The binder covers one face of a small helical protein: two helices with a greasy seam between them, edged by acidic side chains and a few lysines, plus the loop that follows. The target is a carrier domain-containing protein from Leptospira. Carrier domains are small helical proteins that ferry intermediates between enzymes on a flexible arm. The binder is a nanobody, a single antibody domain that grips with three loops, CDR1, CDR2 and CDR3.

Target sequence: MEDKVKQIMAKVFAVDISQITEAIAPGKLKAWDSIRHMKMILALEEEFGIEFEPEEIGQMLNLKLVLNILSEKV

Starting nanobody: QVQLVESGGGLVQAGASLRLSCAASGSISSRSILVMGWYRQAPGKQRELVAAILSRYGIPNYADSVKGRFTISRDRAKNMVYLQMNSLKPEDTAVYYCNFETFSYLELTNSWGQGTQVTVSS

Structure prediction before any mutation:
């Protein structure tokens, strides 16, 4: 799961996968703006065949939170 | 694999309105479409974003130069995106391109239409 999530994030943010670390967040990684955040959400929903709730979308603000929220829904 | 066809362009006077439409041809899953958008390119300038809409959530985003004048909308069932262009100005003159960004098989793919000319005379 984690490796696939990192690949999705790297593609959506248009950055090298080595930049997808525990330290990234909106405001820390310049590419993680509001538009790319929503693209990440949509790409995760398509890849894993799920739909996130609005409150979940707002909480997916670092790699650990993305993985934790995603694991609760798959 | 996705072919996009724009329509609705033309020659109009300043202050007029136009409605652009874009249809995706072929079988495409609406779920795989992340973003539908409109870009434009004037002669001698780089292609620029005009408006984009998140397919599932319907959340629009506009360039500052068109806010309040243009409205993007989509029909997910038909895989169509629209641009309502009001209060047109000569500086809106450009070729307008439709763009769909899709995600499947861990790949982001951008599909582009051939463009439709919009000319706004003063």
């Amino acid at each position: 799961m984690e490796d696939k999530v990192k690949q999705i994030m790297a593609k959506v943010f248009a950055v090298d996968i080595s930049q997808i670390t525990e330290a990234i967040a909106p405001g820390k990684l310049k590419a993680w703006d509001s538009i790319r955040h929503m693209k990440m959400i949509l790409a995760l929903e398509e890849e894993f065949g799920i739909e996130f709730e609005p409150e979940e979308i707002g909480q997916m603000l670092n790699l650990k939170l993305v993985l934790n929220i995603l694991s609760e829904k798959v | 694999q996705v072919q996009l066809v724009e329509s609705g362009g033309g020659l109009v006077q300043a202050g007029a309105s136009l409605r652009l439409s874009c249809a995706a041809s072929g079988s495409i899953s609406s779920r795989s479409i992340l973003v539908m958008g409109w870009y434009r390119q004037a002669p001698g300038k780089q292609r620029e974003l005009v408006a984009a809409i998140l397919s599932r959530y319907g959340i629009p985003n506009y360039a500052d130069s068109v806010k309040g004048r243009f409205t993007i909308s989509r029909d997910r069932a038909k895989n169509m995106v629209y641009l309502q262009m009001n209060s047109l100005k000569p500086e809106d003159t450009a070729v307008y391109y439709c763009n769909f960004e899709t995600f499947s098989y861990l790949e982001l793919t951008n599909s582009w239409g051939q463009g439709t000319q919009v000319t706004v005379s003063s």

Residues are numbered sequentially along each chain as shown, not by an antibody scheme. Every structure and every binding effect described here is computed; none has been measured.

On the target, I8, K11 and V12 line one helix, while I35, M38, K39, L42 and A43 line another. That second helix ends in an acidic run, E45, E46 and E47, and the loop beyond it adds G49, I50 and E51. I57 sits on a further helix nearby.

The starting nanobody meets this surface with all three loops. In CDR1, R31 reaches the acidic end, forming a salt bridge with E46 and hydrogen bonds to the backbone of E45 and I50, while L34 and V35 lie over L42, A43 and K39. In CDR2, L54 and Y57 cover M38 and L42, R56 pairs with E45 and E51, and N61 rests on I35. In CDR3, F103 sits against I8 and A43, L106 against K4, I8 and E47, and E101 and E107 pair with K39 and K11.

## Round 1: Y57N/L106E

This round changes one residue in CDR2 and one in CDR3, Y57N and L106E. Together they are predicted to weaken binding severely, so the starting design remains the parent. In the parent, the binder's Y57 lies across M38, I41, L42 and I57 of the target and hydrogen-bonds to E45. L106 rests on K4, I8 and E47, and its backbone hydrogen-bonds to K11. The model finds no reliable placement for the variant, so its new contacts can't be read. A likely reason is that both substitutions put polar or charged groups where the parent buries greasy surface, but the pair doesn't show which one matters more.

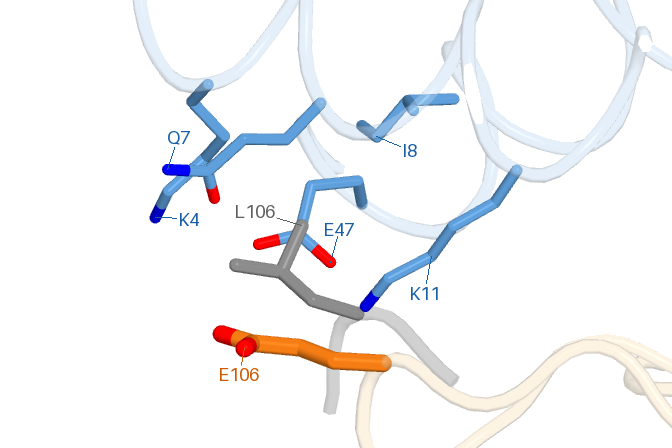
Close-up of L106E, with the old side chain in gray, the new one in orange and the target's K4, Q7, I8, K11 and E47 in blue. Throughout, dashed lines are the polar contacts of just the one model drawn; the discussion ignores those that don't recur across predictions.

## Round 2: Y57F/S104E

Y57F removes only the tyrosine's hydroxyl, and S104E places an acid in CDR3. The pair is predicted to leave binding about where it was, and the parent stays. F57 still covers M38, I41, L42 and I57 on the target but gives up the hydrogen bond to E45. Residue 104, which had no steady partner as serine, now holds a negative charge close to the target's E46, and the binder's L54 loses its contact with L42. The retained greasy contacts at 57 may explain why so little changes. Since the two substitutions arrive together, a small gain from one could be hiding a small loss from the other.

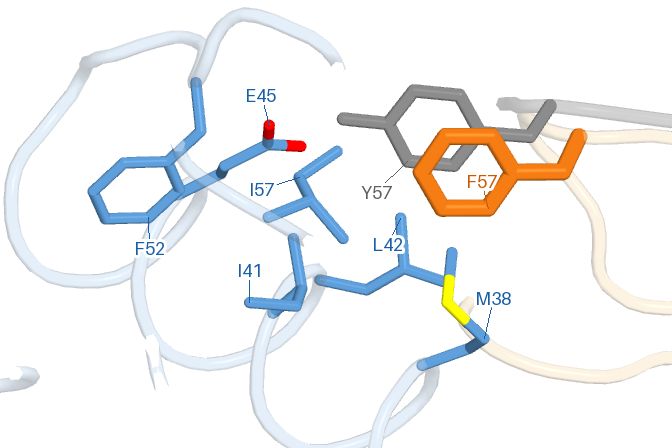
Close-up of Y57F, with the target's M38, I41, L42, E45, F52 and I57.

## Round 3: R31Y/F103N

Here CDR1 loses an arginine and CDR3 loses an aromatic ring, through R31Y and F103N. The combination is predicted to destabilize the complex badly, and the parent is kept. R31 had been the binder's anchor at the acidic end, bridging to E46, bonding to the backbone of E45 and I50, and resting on G49. F103 had been pressed against I8 and A43. With both replaced, the predicted pose is too uncertain to interpret. The chemistry suggests a double cost, a positive charge taken away from an acidic patch and a polar side chain set on a greasy one, though the round can't apportion it.

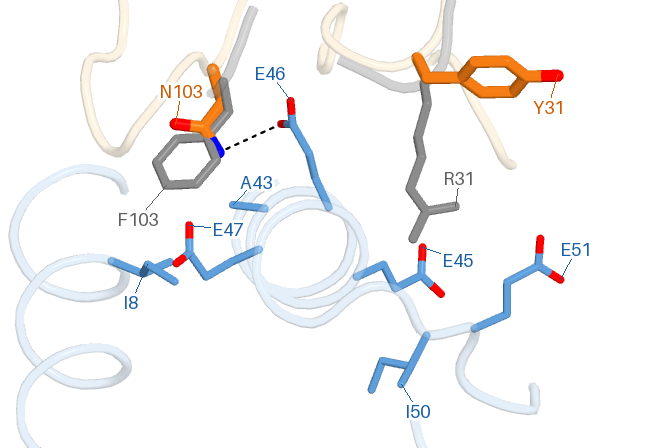
Close-up of F103N and R31Y, with the target's I8, A43, E45, E46, E47, I50 and E51.

## Round 4: S104A

S104A, a single substitution in CDR3, trims a small polar side chain to a smaller nonpolar one. Predicted binding is essentially unchanged, and the parent carries on. The contacts agree: S104 has no steady partner on the target, and neither does A104. The serine's hydroxyl therefore seems to contribute little here.

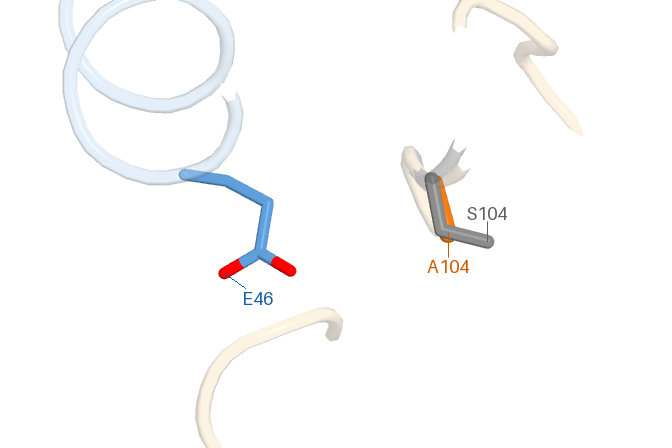
Close-up of S104A, with the target's E46.

## Round 5: Y57L

Y57L, made alone, swaps the CDR2 tyrosine for a smaller, purely greasy side chain. It is predicted to strengthen binding, and the design carrying L57 becomes the new parent. The contacts don't explain the gain. Y57 had touched M38, I41, L42, E45 and I57 on the target and hydrogen-bonded to E45, whereas L57 is modelled resting on L42 alone. The neighboring R56 also gives up its contact with L42, though it keeps its salt bridges to E45 and E51. What the result does suggest is that the tyrosine's hydrogen bond and broad reach are not essential at this position.

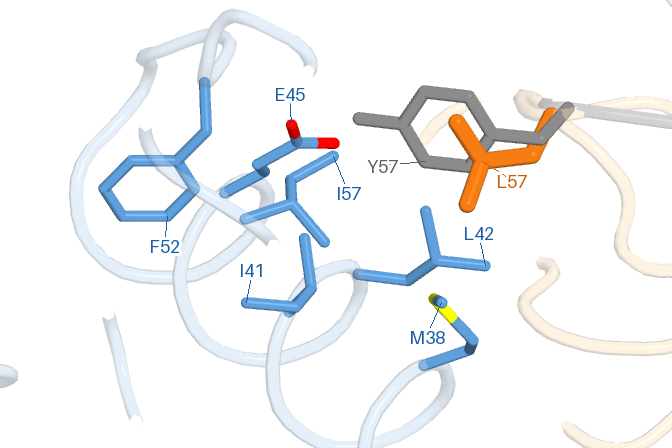
Close-up of Y57L, with the target's M38, I41, L42, E45, F52 and I57.

## Round 6: R56Y

The substitution is R56Y, next door in CDR2, and it trades a positive charge for an aromatic ring. It is predicted to diminish binding sharply, so the parent with L57 stays. R56 had formed salt bridges with both E45 and E51 of the target. Y56 turns instead to the greasy M38 and I57, and the whole nanobody shifts. R31 now bridges to E45 rather than E46 and loses its hydrogen bond to the E45 backbone, L34 trades A43 for K39, and F103 gains a contact with K39. The probable cause is the lost positive charge between two acids, which the new greasy contacts don't appear to repay.

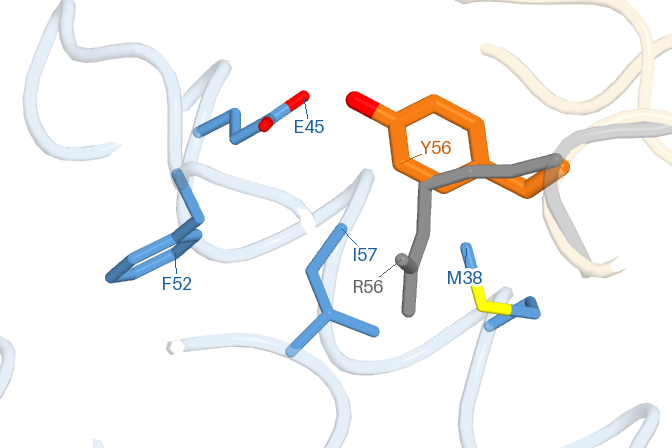
Close-up of R56Y, with the old binder laid onto the new pose and the target's M38, E45, F52 and I57.

## Round 7: L108W

L108W puts a much larger aromatic side chain near the end of CDR3. The predicted result is a large loss of binding, and the parent is unchanged. L108 had rested on the target's V12; W108 keeps that contact and adds K39. Around it, F103 picks up K11 and E47, and the backbone of Y105 gains a hydrogen bond to E47. Nothing in this longer list of contacts accounts for the loss. The tryptophan may simply be too bulky for this spot, but that is a guess from its size.

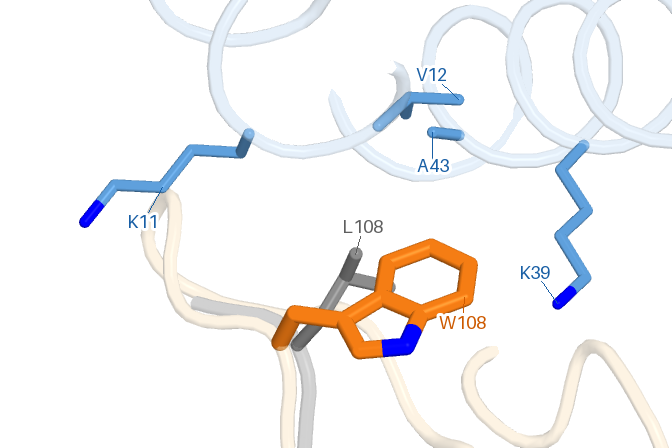
Close-up of L108W, with the target's K11, V12, K39 and A43.

## Round 8: V35D/S104R

Two substitutions bring in charge, V35D in CDR1 and S104R in CDR3. Together they are predicted to boost binding, and both are carried forward in the new parent, alongside L57. V35 had lain against the side chain of K39; D35 stays against that lysine and adds a salt bridge to it. R104 forms a salt bridge with E46, where the serine had no steady partner. The one loss is R56's packing against E45, while its salt bridges remain. The likely explanation is that each new charge faces its opposite on the target. How the gain divides between the two positions is unknown, because neither is tried alone.

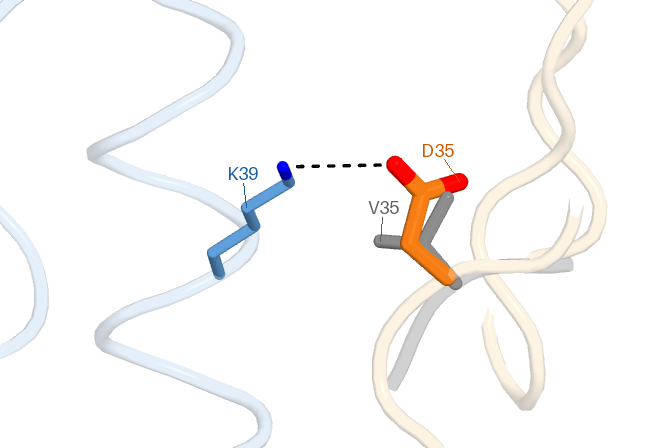
Close-up of V35D, with the target's K39.

## Round 9: L57F/R104T

L57F returns an aromatic ring to CDR2, while R104T removes the CDR3 arginine. The pair is predicted to weaken binding, and the parent holds. F57 spreads over M38, I41, L42 and I57, a wider footprint than L57, which touches M38 and L42 in this parent. T104 only grazes E46, so the salt bridge there is gone. Elsewhere the binder's L54 loses L42 and L108 loses K11. The missing charge pair at 104 probably contributes, but the ring at 57 could too, and this round can't separate them.

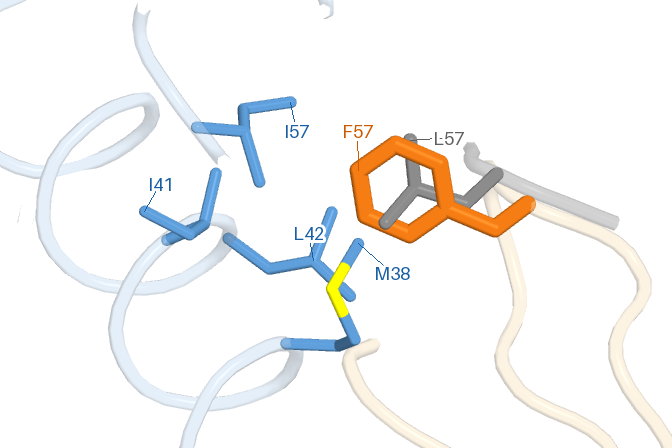
Close-up of L57F, with the target's M38, I41, L42 and I57.

## Round 10: L57V

L57V is a small step on paper, from one greasy side chain to a slightly shorter one. Even so, it is predicted to destabilize the complex severely, and L57 stays in the parent. L57 had rested on both M38 and L42 of the target; V57 makes only a faint contact with M38. R56 moves onto L42, but L54 loses that same residue and R31 loses G49. Valine is probably too short to fill the space leucine occupies.

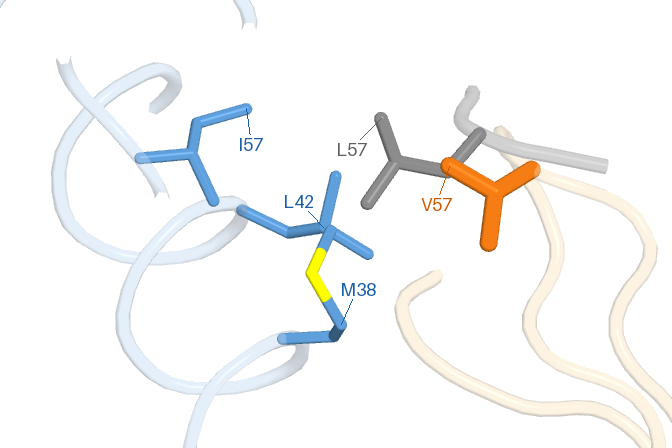
Close-up of L57V, with the target's M38, L42 and I57.

## Round 11: D35Y/F103L

In this pair, D35Y replaces the CDR1 acid with an aromatic ring, and F103L replaces a CDR3 ring with a smaller greasy chain. Binding is predicted to fall steeply, so the parent is retained. D35 had been paired with K39 and F103 had sat against I8 and A43. The variant's own pose is too poorly defined to show what takes their place. Losing the negative charge opposite K39 is a plausible part of the cost, with the share due to F103L left open.

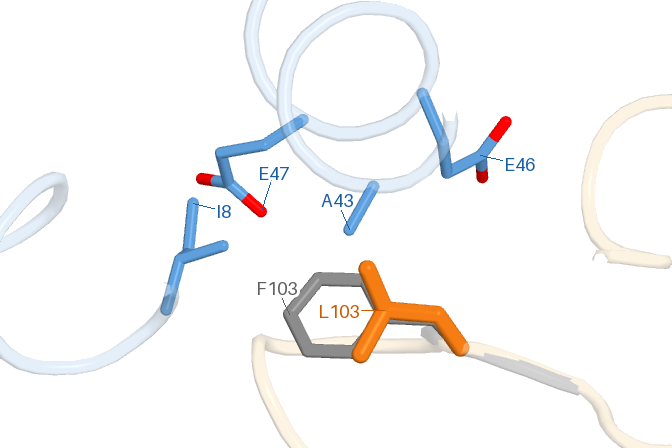
Close-up of F103L, with the variant laid onto the earlier design's pose and the target's I8, A43, E46 and E47.

## Round 12: R31N/S32I

Neighboring CDR1 residues change together, R31N and S32I. They are predicted to weaken binding greatly, and the parent doesn't move. R31 had made a salt bridge with E46, hydrogen bonds to the backbone of E45 and I50, and contact with G49. N31 retains only a light touch on E46. Position 32 brushes E46 as serine and does the same as isoleucine. The contacts point to the lost positive charge at 31 as the likelier problem, though the pair is never split.

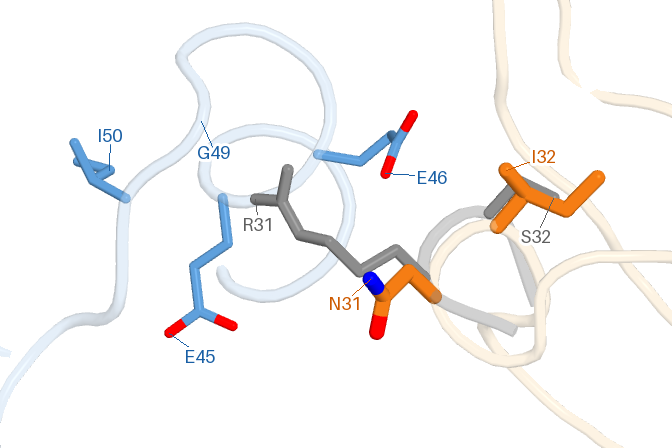
Close-up of R31N and S32I, with the target's E45, E46, G49 and I50.

## Round 13: L57Y

L57Y puts the original tyrosine back into the current parent. It is predicted to diminish binding, a plain loss though not a drastic one, and L57 is kept. Y57 holds on to M38 and L42, adds I57, and recovers the hydrogen bond to E45, while R56 gains L42. By contacts alone this should look better, so they don't explain the drop. The result does echo round 5: with or without the charges at 35 and 104, leucine is favored over tyrosine here.

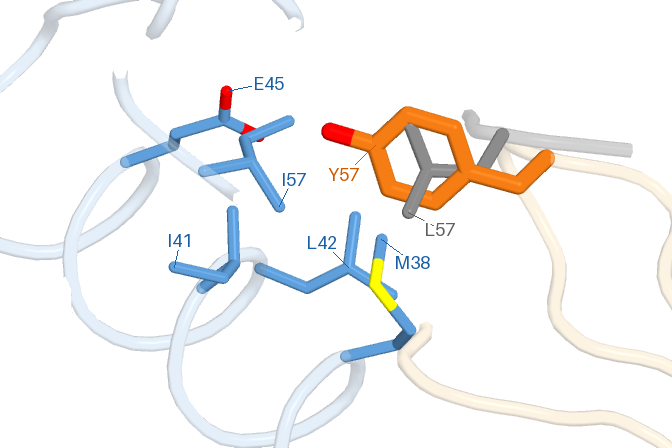
Close-up of L57Y, with the target's M38, I41, L42, E45 and I57.

## Round 14: D35E/F103L

D35E keeps the negative charge in CDR1 but lengthens the side chain, and F103L again replaces the CDR3 ring. The two are predicted to destabilize the complex strongly, leaving the parent in place. E35 still forms its salt bridge with K39 but no longer rests against the lysine's side chain. L103 keeps A43 and loses I8. Leucine probably covers this greasy patch less fully than the flat, larger phenylalanine, yet some of the loss may come from the longer acid.

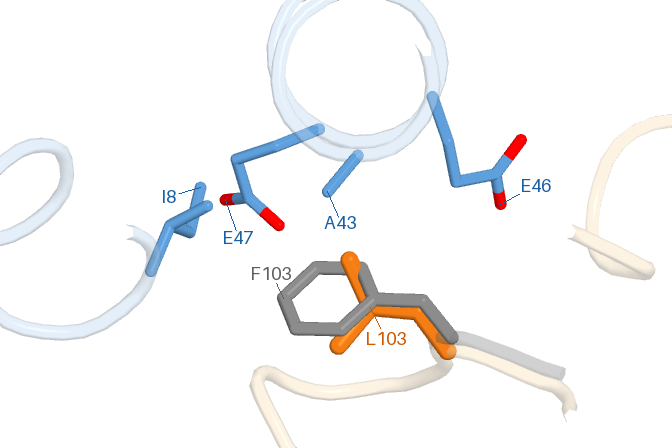
Close-up of F103L, with the target's I8, A43, E46 and E47.

## Round 15: R56Y/L106A

R56Y appears again, this time with L106A, which cuts a CDR3 leucine down to a methyl group. Predicted binding drops heavily, and the parent stands. R56 had bridged E45 and E51, and L106 had rested on I8 and E47. No trustworthy pose emerges for the variant, so its contacts say nothing useful. R56Y alone was already predicted to be very costly in an earlier parent, and the lost positive charge probably matters again; whether L106A adds to the damage can't be told.

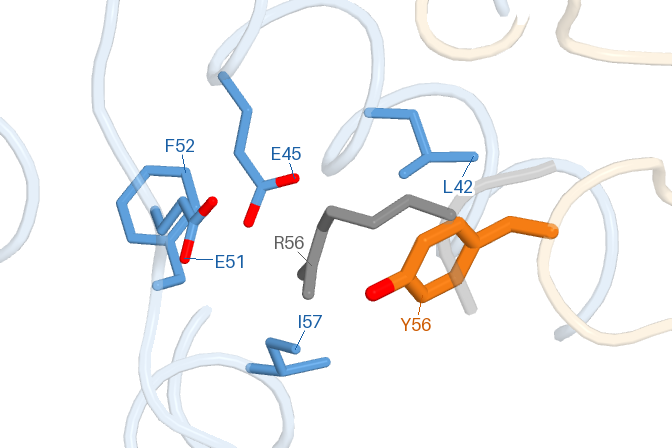
Close-up of R56Y, with the target's L42, E45, E51, F52 and I57.

## Round 16: N61M

N61M, at the far edge of CDR2, exchanges a polar side chain for a longer greasy one. It is predicted to weaken binding, and N61 remains in the parent. Both N61 and M61 rest on the target's I35, so the direct contact survives. The only recorded loss is at D35, which no longer lies against K39 although its salt bridge persists. That is thin evidence, and the contacts leave the drop largely unexplained.

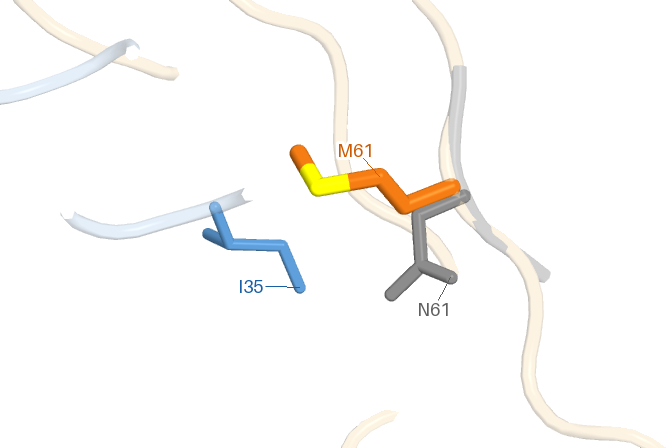
Close-up of N61M, with the target's I35.

## Round 17: L54S/L106F

L54S shrinks a greasy CDR2 residue to a small polar one, and L106F enlarges a greasy CDR3 residue. The pair is predicted to diminish binding severely, and the parent is unchanged. L54 had covered M38 and L42; S54 only skims L42. F106, by contrast, touches K4, Q7, I8 and E47, and its backbone hydrogen-bonds to K11. R56 also gains a hydrogen bond to the backbone of F52. The lost greasy cover at 54 is the likelier cause, but a poor fit of the larger ring at 106 can't be excluded.

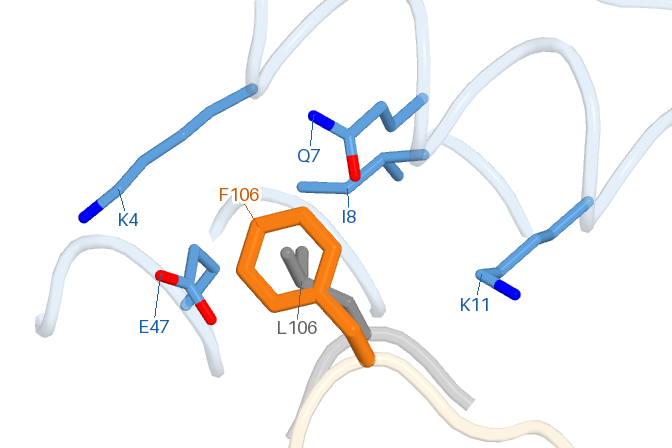
Close-up of L106F, with the target's K4, Q7, I8, K11 and E47.

## The best design

The best design is the parent from round 8, which differs from the starting nanobody by V35D/Y57L/S104R. It is predicted to bind far more strongly than the start, through an interface modelled with moderate confidence.

Final nanobody: QVQLVESGGGLVQAGASLRLSCAASGSISSRSILDMGWYRQAPGKQRELVAAILSRLGIPNYADSVKGRFTISRDRAKNMVYLQMNSLKPEDTAVYYCNFETFRYLELTNSWGQGTQVTVSS

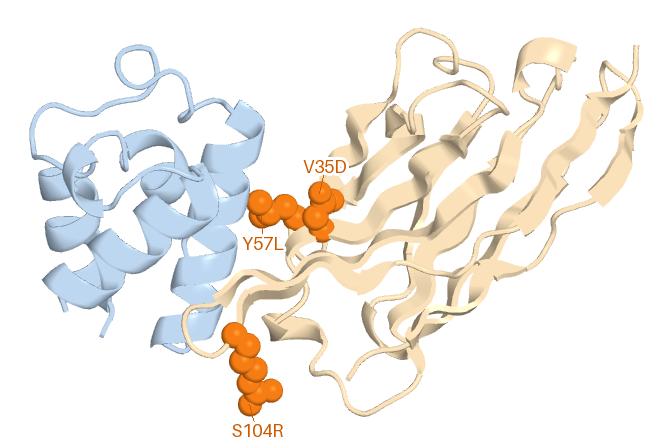
The whole final complex, with the target in pale blue, the binder in pale orange and the side chains that differ from the start as orange spheres.

## What this target wants from a binder

The predictions favor a binder that matches charge at the rim and fits greasy side chains closely in the middle. Against the acidic end of the target's helix and the loop after it, they favor arginine at 56, where tyrosine is predicted to be very costly even on its own. Arginine at 31 looks equally valuable, though its replacements were only tried alongside other changes. Position 104 tolerates serine or alanine, and arginine there came with a predicted gain, shared with V35D. Opposite K39, aspartate at 35 is favored; glutamate and tyrosine appeared only in pairs that fared badly.

Over M38 and L42, position 57 wants a greasy side chain of the right size. Leucine is predicted to beat tyrosine in two different parents, and valine falls well short. Leucine at 54 appears to cover the same patch, on the evidence of one paired round. On the I8 side, phenylalanine at 103 and leucine at 106 are worth keeping, since every pair that altered either one was predicted to be much weaker, though neither was tested alone. Leucine at 108 should not become tryptophan, and asparagine at 61 is better left than changed to methionine.

The things to avoid are removing a positive charge that faces the glutamates, putting polar groups on the greasy seam, and assuming that a bigger side chain is a better one. Rounds 7 and 13 add contacts and are still predicted to lose binding, so a longer list of contacts is a poor guide by itself.